# Mutating a minibinder against a phosphoesterase from Erysipelotrichia bacterium

A tyrosine on a β-strand is the landmark of this site, offering both a flat ring for nonpolar contact and a hydroxyl for hydrogen bonding. It belongs to a phosphoesterase from Erysipelotrichia bacterium, and the sequence used may be just one domain of that protein.

Target sequence: MVNYTKIVVMSDSHGYSGNVYFVMDKEKDAHYMFHLGDVCDWPDIFDDLVIIKGNNDYFDLPDKIVTEIAGLRFFLIHSHRQSGFNLKNRLVDLAKENDCDIVLYGHTHMYNDEFVDGIRLLNPGSLYYNRDRSDIGYMIIEIFDDKKYTVTRKFL

Starting minibinder, 68 residues: RLRIEVRSPSALREALAAAARSKDDTVTVRFLPRSGTRPPVTVYFSPAEVRSPAYPRILLRMARRVQR

Predicted complex (target, then binder):
Amino acid sequence: MVNYTKIVVMSDSHGYSGNVYFVMDKEKDAHYMFHLGDVCDWPDIFDDLVIIKGNNDYFDLPDKIVTEIAGLRFFLIHSHRQSGFNLKNRLVDLAKENDCDIVLYGHTHMYNDEFVDGIRLLNPGSLYYNRDRSDIGYMIIEIFDDKKYTVTRKFL
Amino acid sequence: RLRIEVRSPSALREALAAAARSKDDTVTVRFLPRSGTRPPVTVYFSPAEVRSPAYPRILLRMARRVQR
Repeated sequence: MVNYTKIVVMSDSHGYSGNVYFVMDKEKDAHYMFHLGDVCDWPDIFDDLVIIKGNNDYFDLPDKIVTEIAGLRFFLIHSHRQSGFNLKNRLVDLAKENDCDIVLYGHTHMYNDEFVDGIRLLNPGSLYYNRDRSDIGYMIIEIFDDKKYTVTRKFL
Repeated sequence: RLRIEVRSPSALREALAAAARSKDDTVTVRFLPRSGTRPPVTVYFSPAEVRSPAYPRILLRMARRVQR
């Protein structure tokens, strides 16, 4: 195995920036670190964290990012403008419109990992409070050769 | 569509200025890691997104990550 890529995905820390620092330090060997919105703190206090704008963020941050890493194409979005009854179908539509394999989304404060119409929908849950009362946590995506990858939920 | 290659974080500002002037409806920025260590990372966005103040800071963070 020659190539390996590690991605940390977190979301919805809601001003509990100590939890963000904890994850960034614990996973400091990761190649990429994504925060999917509602960071609710000054973005400049986070070294090299790629941050999506949530509905409670006031600073200039991207509403979405489409990126290809190690042969996988990701759609990053908070999803507050897609929320409601049809959230998952709207996320799938966005992924298909952008030729994405995987959607990384936040907002719901609910961990999710499921395939819908061939698209993988991934939500790391919240670093502040999960609506299902599960422990606060985040997600690790590890990509190997030939686009084989794993998704692991981690808790604080 | 416009394709820009960025080999270092220091080159990003000039690359984004060129992208902001593009008439294409899609802009692609390809971040090239240090020689041979990992595959390139690509970000896709519109000229409007390039012109937004939201993107330069975040793209700089991506560029720095690619170089690690």

All structures and effects described here came from computation, and none was measured in the lab.

The tyrosine is the target's Y32. In the starting model, the binder's third strand made backbone hydrogen bonds with target V66 and E68. Its third helix ran from target D60 and P62 across to D48 and Y32. Every mutation below is in the binder, and each variant was compared with the current lead, meaning the best design up to that point.

## V41→N

V41→N gave a poorer predicted binder than the starting design. The valine, on the third strand, sat against target Y32 and I69. Asparagine kept both contacts and added a hydrogen bond to Y32. That bond probably did not repay the cost of putting a polar amide between two largely nonpolar side chains, and asparagine is also a weaker strand former.

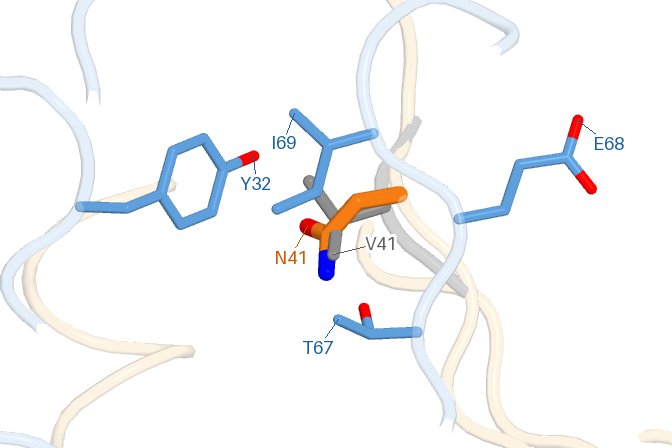
V41→N near target Y32 and I69, with the old side chain in gray, the new one in orange and target residues in blue. Throughout, dashed lines are the polar contacts of just the one model drawn; the text goes by what most predictions agree on, which may be fewer bonds.

## R38→Y

With R38→Y, predicted binding was greatly reduced. Both side chains reached from the loop before the third strand to target H31. The surroundings shifted, however: binder P39 traded target A70 for T5, and binder M62 lost target Y32 and F34. A rigid ring may have fitted less easily here than arginine's flexible chain.

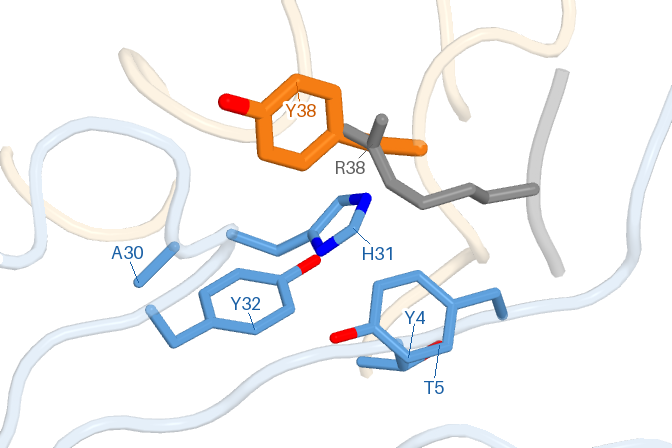
R38→Y beside target H31 and Y32.

## P40→A

P40→A improved predicted binding and became the current lead. This loop position only grazed target E68, as either proline or alanine. The new contacts were on the third helix, where binder R57 met target P43 and binder R61 leaned against target L49. A more flexible loop might have let the binder settle differently, but the local contacts did not explain the gain.

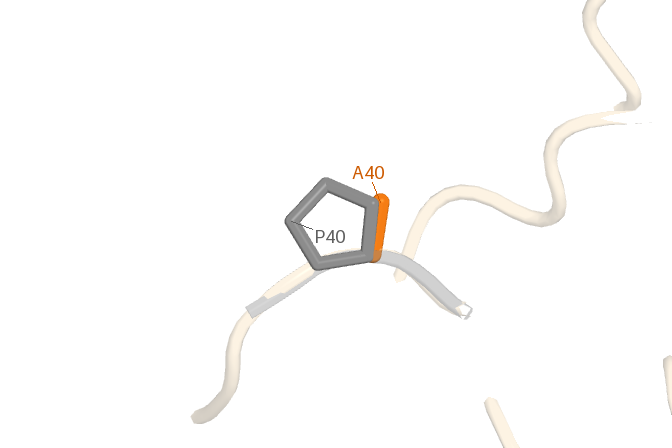
P40→A, with no target residue near enough to be shown.

## R64→K

Predicted binding was reduced by R64→K. The arginine, late in the third helix, lay against target D48 and formed a salt bridge with it. Lysine still touched D48 but lost the bridge. Positive charge alone was apparently insufficient, perhaps because arginine reaches farther and can engage both oxygens of a carboxylate.

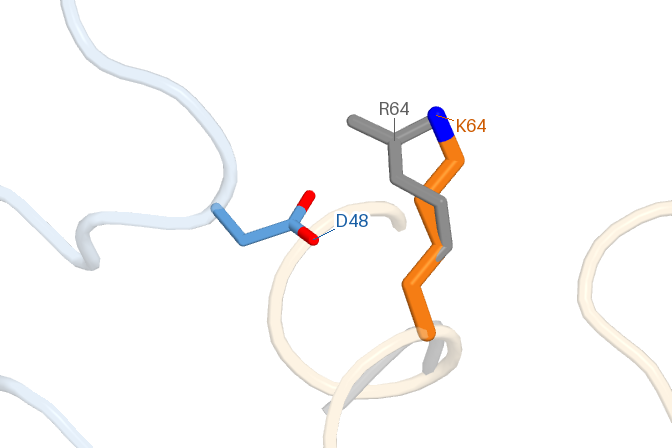
R64→K next to target D48.

## V41→S

The V41→S variant was a much poorer predicted binder. Like asparagine, serine hydrogen bonded to target Y32, but it also gave up the contact with target I69. Both polar replacements therefore gained a hydrogen bond and still did worse. This suggests that the position's value lay in nonpolar bulk spanning Y32 and I69.

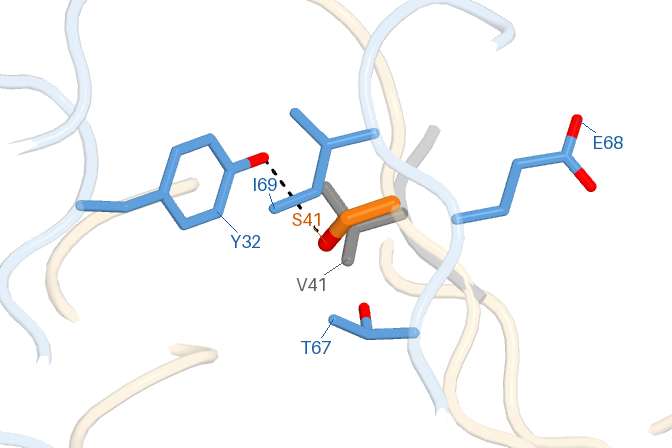
V41→S with target Y32 and I69 nearby.

## Y55→H

Y55→H sharply reduced predicted binding. The tyrosine, early in the third helix, rested against target P62 and hydrogen bonded to the backbone of target K64. Histidine kept the proline contact without the bond. Aromatic rings stack well against proline, and the smaller, more polar imidazole probably offered both less surface and less reach.

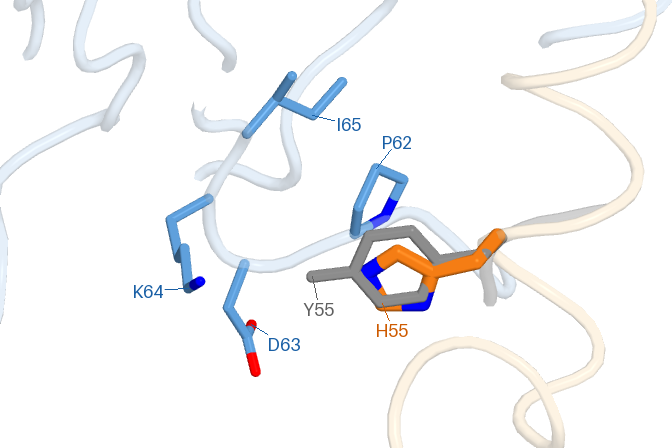
Y55→H alongside target P62 and K64.

## R65→A

R65→A left predicted binding about the same, and the current lead was retained. This third-helix arginine had looked busy, hydrogen bonding to the backbone of target A30 and D48 while touching Y32, M33 and D48. Alanine kept only the Y32 contact. The arginine's interactions may have done little more than offset the cost of immobilizing a long, charged side chain and stripping away its water.

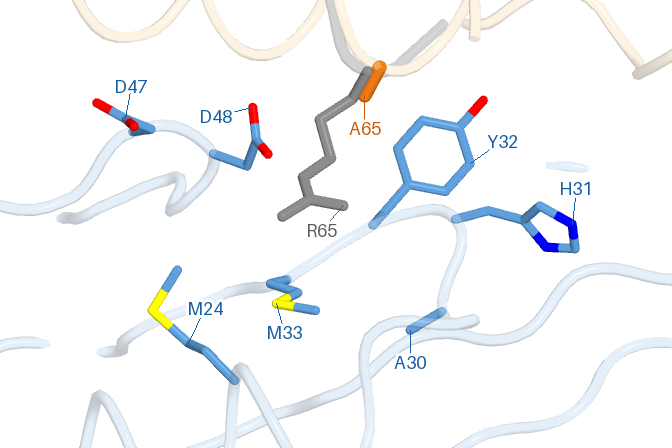
R65→A among target A30, Y32, M33 and D48.

## R65→I

R65→I made a better predicted binder and was carried forward with P40→A. Isoleucine lay against target Y32 and D48, with none of arginine's hydrogen bonds. Nearby, binder R38 exchanged its hydrogen bond to Y32 for one to the backbone of target H31, and settled against Y32. Since alanine had been neutral, removing the charge did not seem to be enough. The gain more likely came from a larger nonpolar group beside the tyrosine ring.

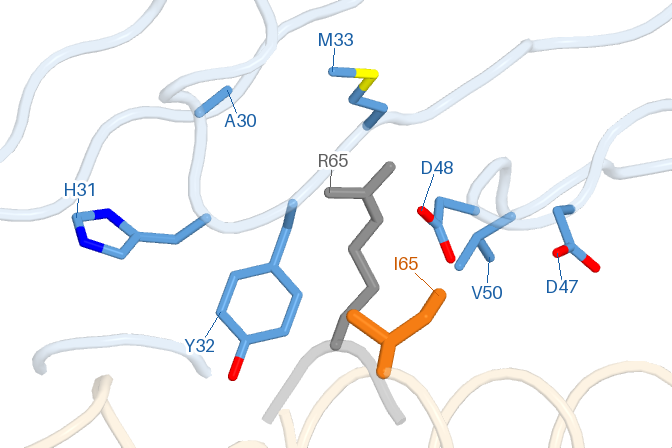
R65→I close to target Y32, M33 and D48.

## I65→Q

Changing the new isoleucine with I65→Q greatly reduced predicted binding. Glutamine still touched target Y32 and formed hydrogen bonds to the backbone of target M33 and D48, in place of isoleucine's close fit against D48. Across the residues tried here, the two that hydrogen bonded both trailed isoleucine. The spot appeared to reward nonpolar surface more than polar partners for the target's backbone.

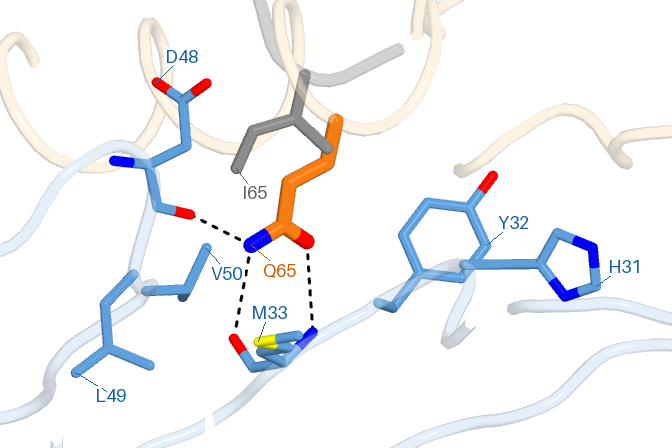
I65→Q near target Y32, M33 and D48.

## A54→F

A54→F produced a far poorer predicted binder. The alanine, near the start of the third helix, sat against target D60 and L61. Phenylalanine reached the same residues and found no new partner, while binder R57 lost a salt bridge to target D44. There was probably too little room for a ring where the helix approached this target loop.

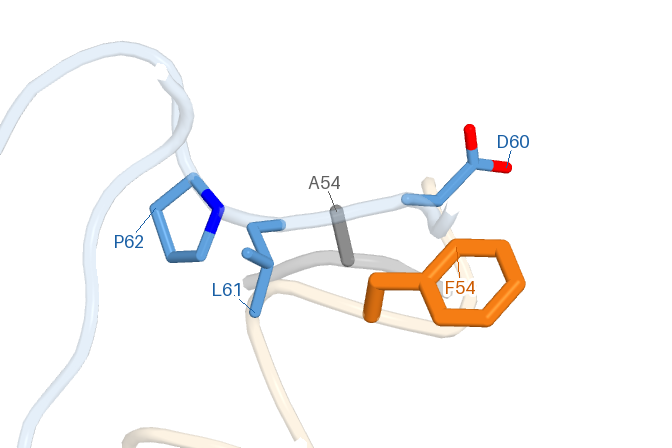
A54→F facing target D60, L61 and P62.

## R68→G

Predicted binding was reduced with R68→G. The binder's C-terminal arginine had formed a salt bridge with target D48, whereas glycine made no lasting contact with the target. Chain ends often look dispensable, but this result echoed the one at binder position 64. In both cases, losing an arginine bridge to D48 was the likely cost.

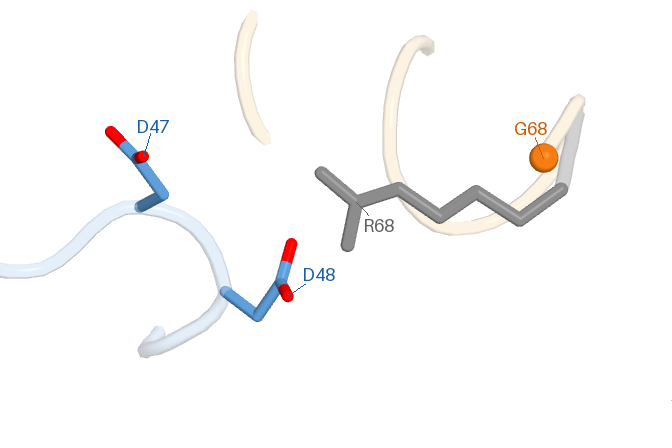
R68→G near target D47 and D48.

## E49→N

The E49→N variant was a poorer predicted binder. The glutamate, on the second helix, paired with target K64, and the shorter, neutral asparagine had no stable partner on the target. Contacts gained elsewhere, including binder A54 with target P62, did not compensate. The charge pair seemed to contribute in its own right.

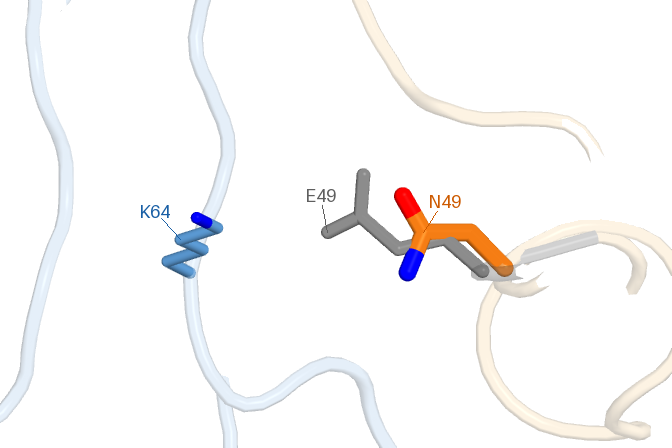
E49→N opposite target K64.

## Y55→N

Y55→N caused a large drop in predicted binding. In the current lead, the tyrosine contacted target P62 and I65, while asparagine only brushed P62. The tyrosine's hydrogen bond to target K64 was already absent from this lead, so its loss could not explain the drop. Together with the histidine result, this pointed to the large ring as the important feature.

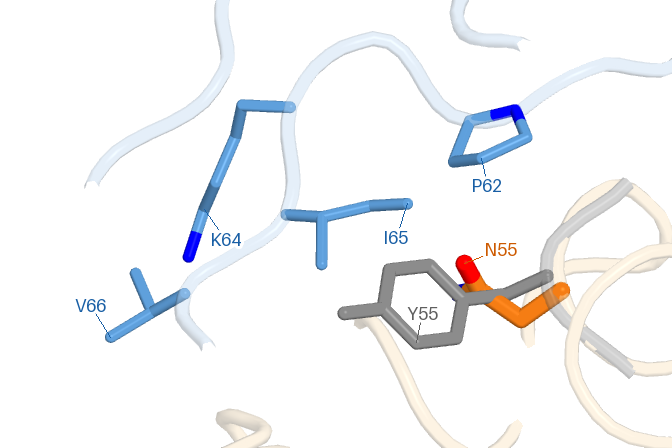
Y55→N beside target P62 and I65.

## R38→A

With R38→A, the design became a much poorer predicted binder. By now the arginine hydrogen bonded to the backbone of target H31 and lay along both H31 and Y32. Alanine was scarcely in contact with either. Neither a small side chain nor an aromatic one had replaced arginine, which suggests a need for its combination of length, flexibility and a charged, hydrogen-bonding tip.

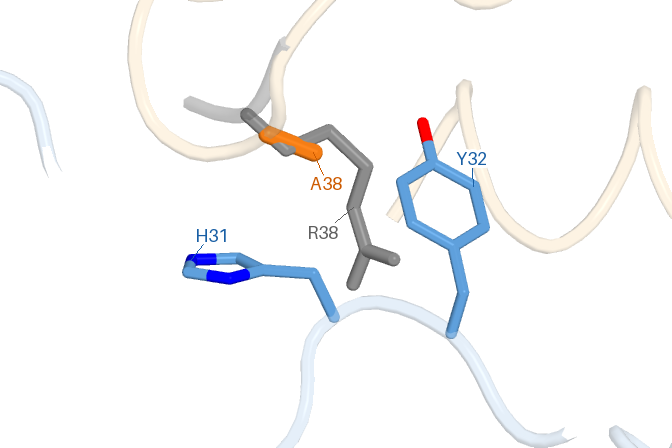
R38→A next to target H31 and Y32.

## I58→M

Predicted binding was improved by I58→M, which joined P40→A and R65→I in the current lead. Isoleucine, in the middle of the third helix, had contacted target L61 and P62. Methionine kept P62 and exchanged L61 for target I65, while binder R61 gained a contact with target V50. The unbranched chain may have fitted this nonpolar patch better, and methionine is also comfortable in a helix. The gain came despite the loss of the salt bridge between binder R57 and target D44.

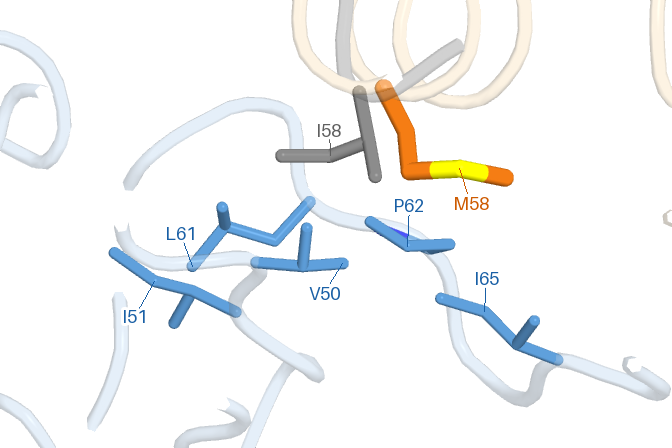
I58→M among target V50, L61, P62 and I65.

## V66→I

V66→I reduced predicted binding. The binder's valine, near the end of the third helix, sat against target Y32, yet the larger isoleucine made only glancing contact with it. Binder M62 picked up Y32, and both it and binder R61 lost target V50. The extra carbon may have nudged the helix out of position, so added nonpolar bulk near Y32 was not automatically helpful.

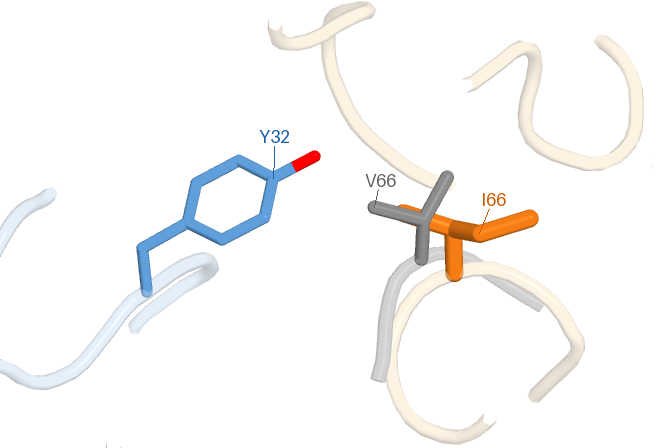
V66→I beside target Y32.

## Y44→R

Predicted binding was essentially unchanged by Y44→R, and the current lead kept its tyrosine. On the third strand, that tyrosine had touched target V66 and R73 and hydrogen bonded to target E68 and R73. Arginine turned instead to target N98, lying against it and bonding to its backbone. Both residues kept the side-chain contact and the backbone hydrogen bond with target V66. Those shared features may have mattered more than which polar partner the tip found.

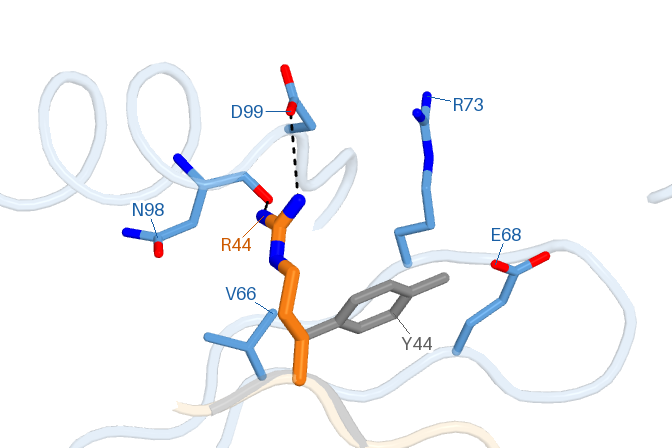
Y44→R with target V66, E68, R73 and N98.

## A40→P

The reversion A40→P made no appreciable difference to predicted binding, so alanine stayed. Both residues made only marginal contact with target Y32, E68 and I69, and no contacts changed elsewhere. The earlier benefit of alanine was thus not evident once binder I65 and M58 were present. It may have depended on the surrounding sequence, and it makes a weak basis for a rule.

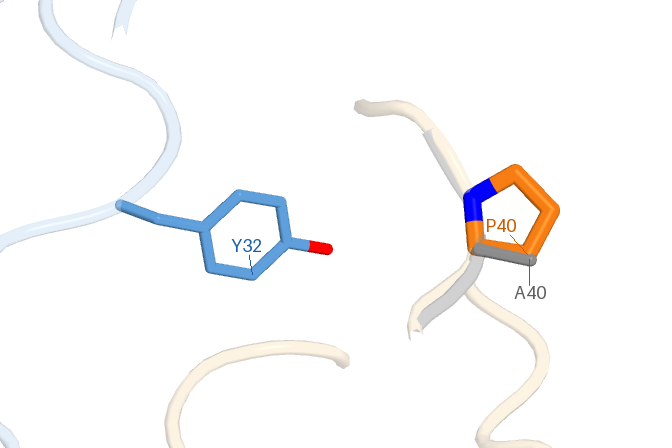
A40→P near target Y32.

## V43→F

V43→F gave a far poorer predicted binder. The valine, on the third strand, had only skimmed target I65, V66 and T67. Phenylalanine made firmer contact with target I65 and T67, but binder R61 and M62 both lost target V50, and R61 lost its hydrogen bond to the backbone of target L49. The ring probably gained its own contacts by displacing the third helix.

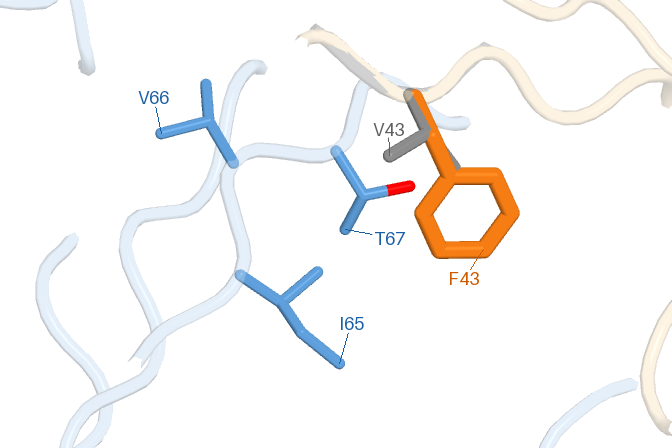
V43→F against target I65, V66 and T67.

## The resulting design

The best design was P40→A + I58→M + R65→I. It was a much better predicted binder than the starting sequence, and its interface was modelled with confidence.

Final sequence: RLRIEVRSPSALREALAAAARSKDDTVTVRFLPRSGTRPAVTVYFSPAEVRSPAYPRMLLRMARIVQR

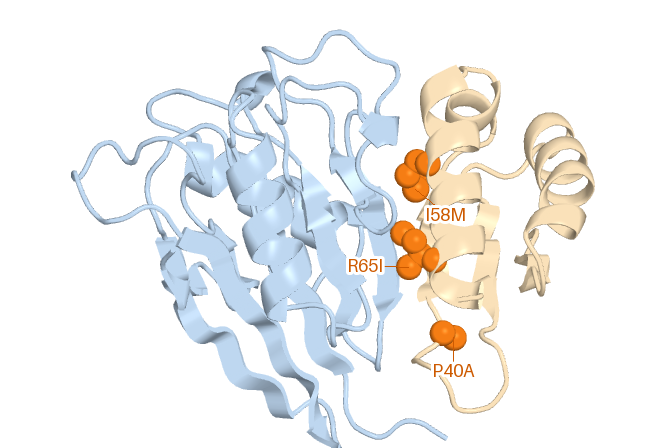
The whole final complex, with the target in pale blue, the binder in pale orange and side chains that differ from the start as orange spheres.

## What this target wants from a binder

Around target Y32, the predictions favored nonpolar side chains of the right size: valine at binder 41, isoleucine at binder 65 and valine at binder 66. Arginine was preferred at binder 38, where it lay along target H31 and Y32. At the patch formed by target P62 and I65, they favored a large aromatic ring at binder 55 and flexible methionine at binder 58.

The predictions also favored keeping the charge pairs, with arginines at binder 64 and 68 near target D48 and glutamate at binder 49 opposite target K64. The backbone pairing of binder 42 and 44 with target E68 and V66 persisted from start to finish, as did binder R61's hydrogen bonds to the backbone of target P43, F46 and L49, though their importance was not tested directly. Binder position 44 accepted tyrosine or arginine, and position 40 ultimately accepted alanine or proline.

The changes to avoid, according to the models, were polar replacements at binder 41 and 65, even ones that added hydrogen bonds, smaller residues at 55, and bulky rings at 38, 43 and 54. Predicted binding gained most clearly from a better nonpolar fit along the third helix.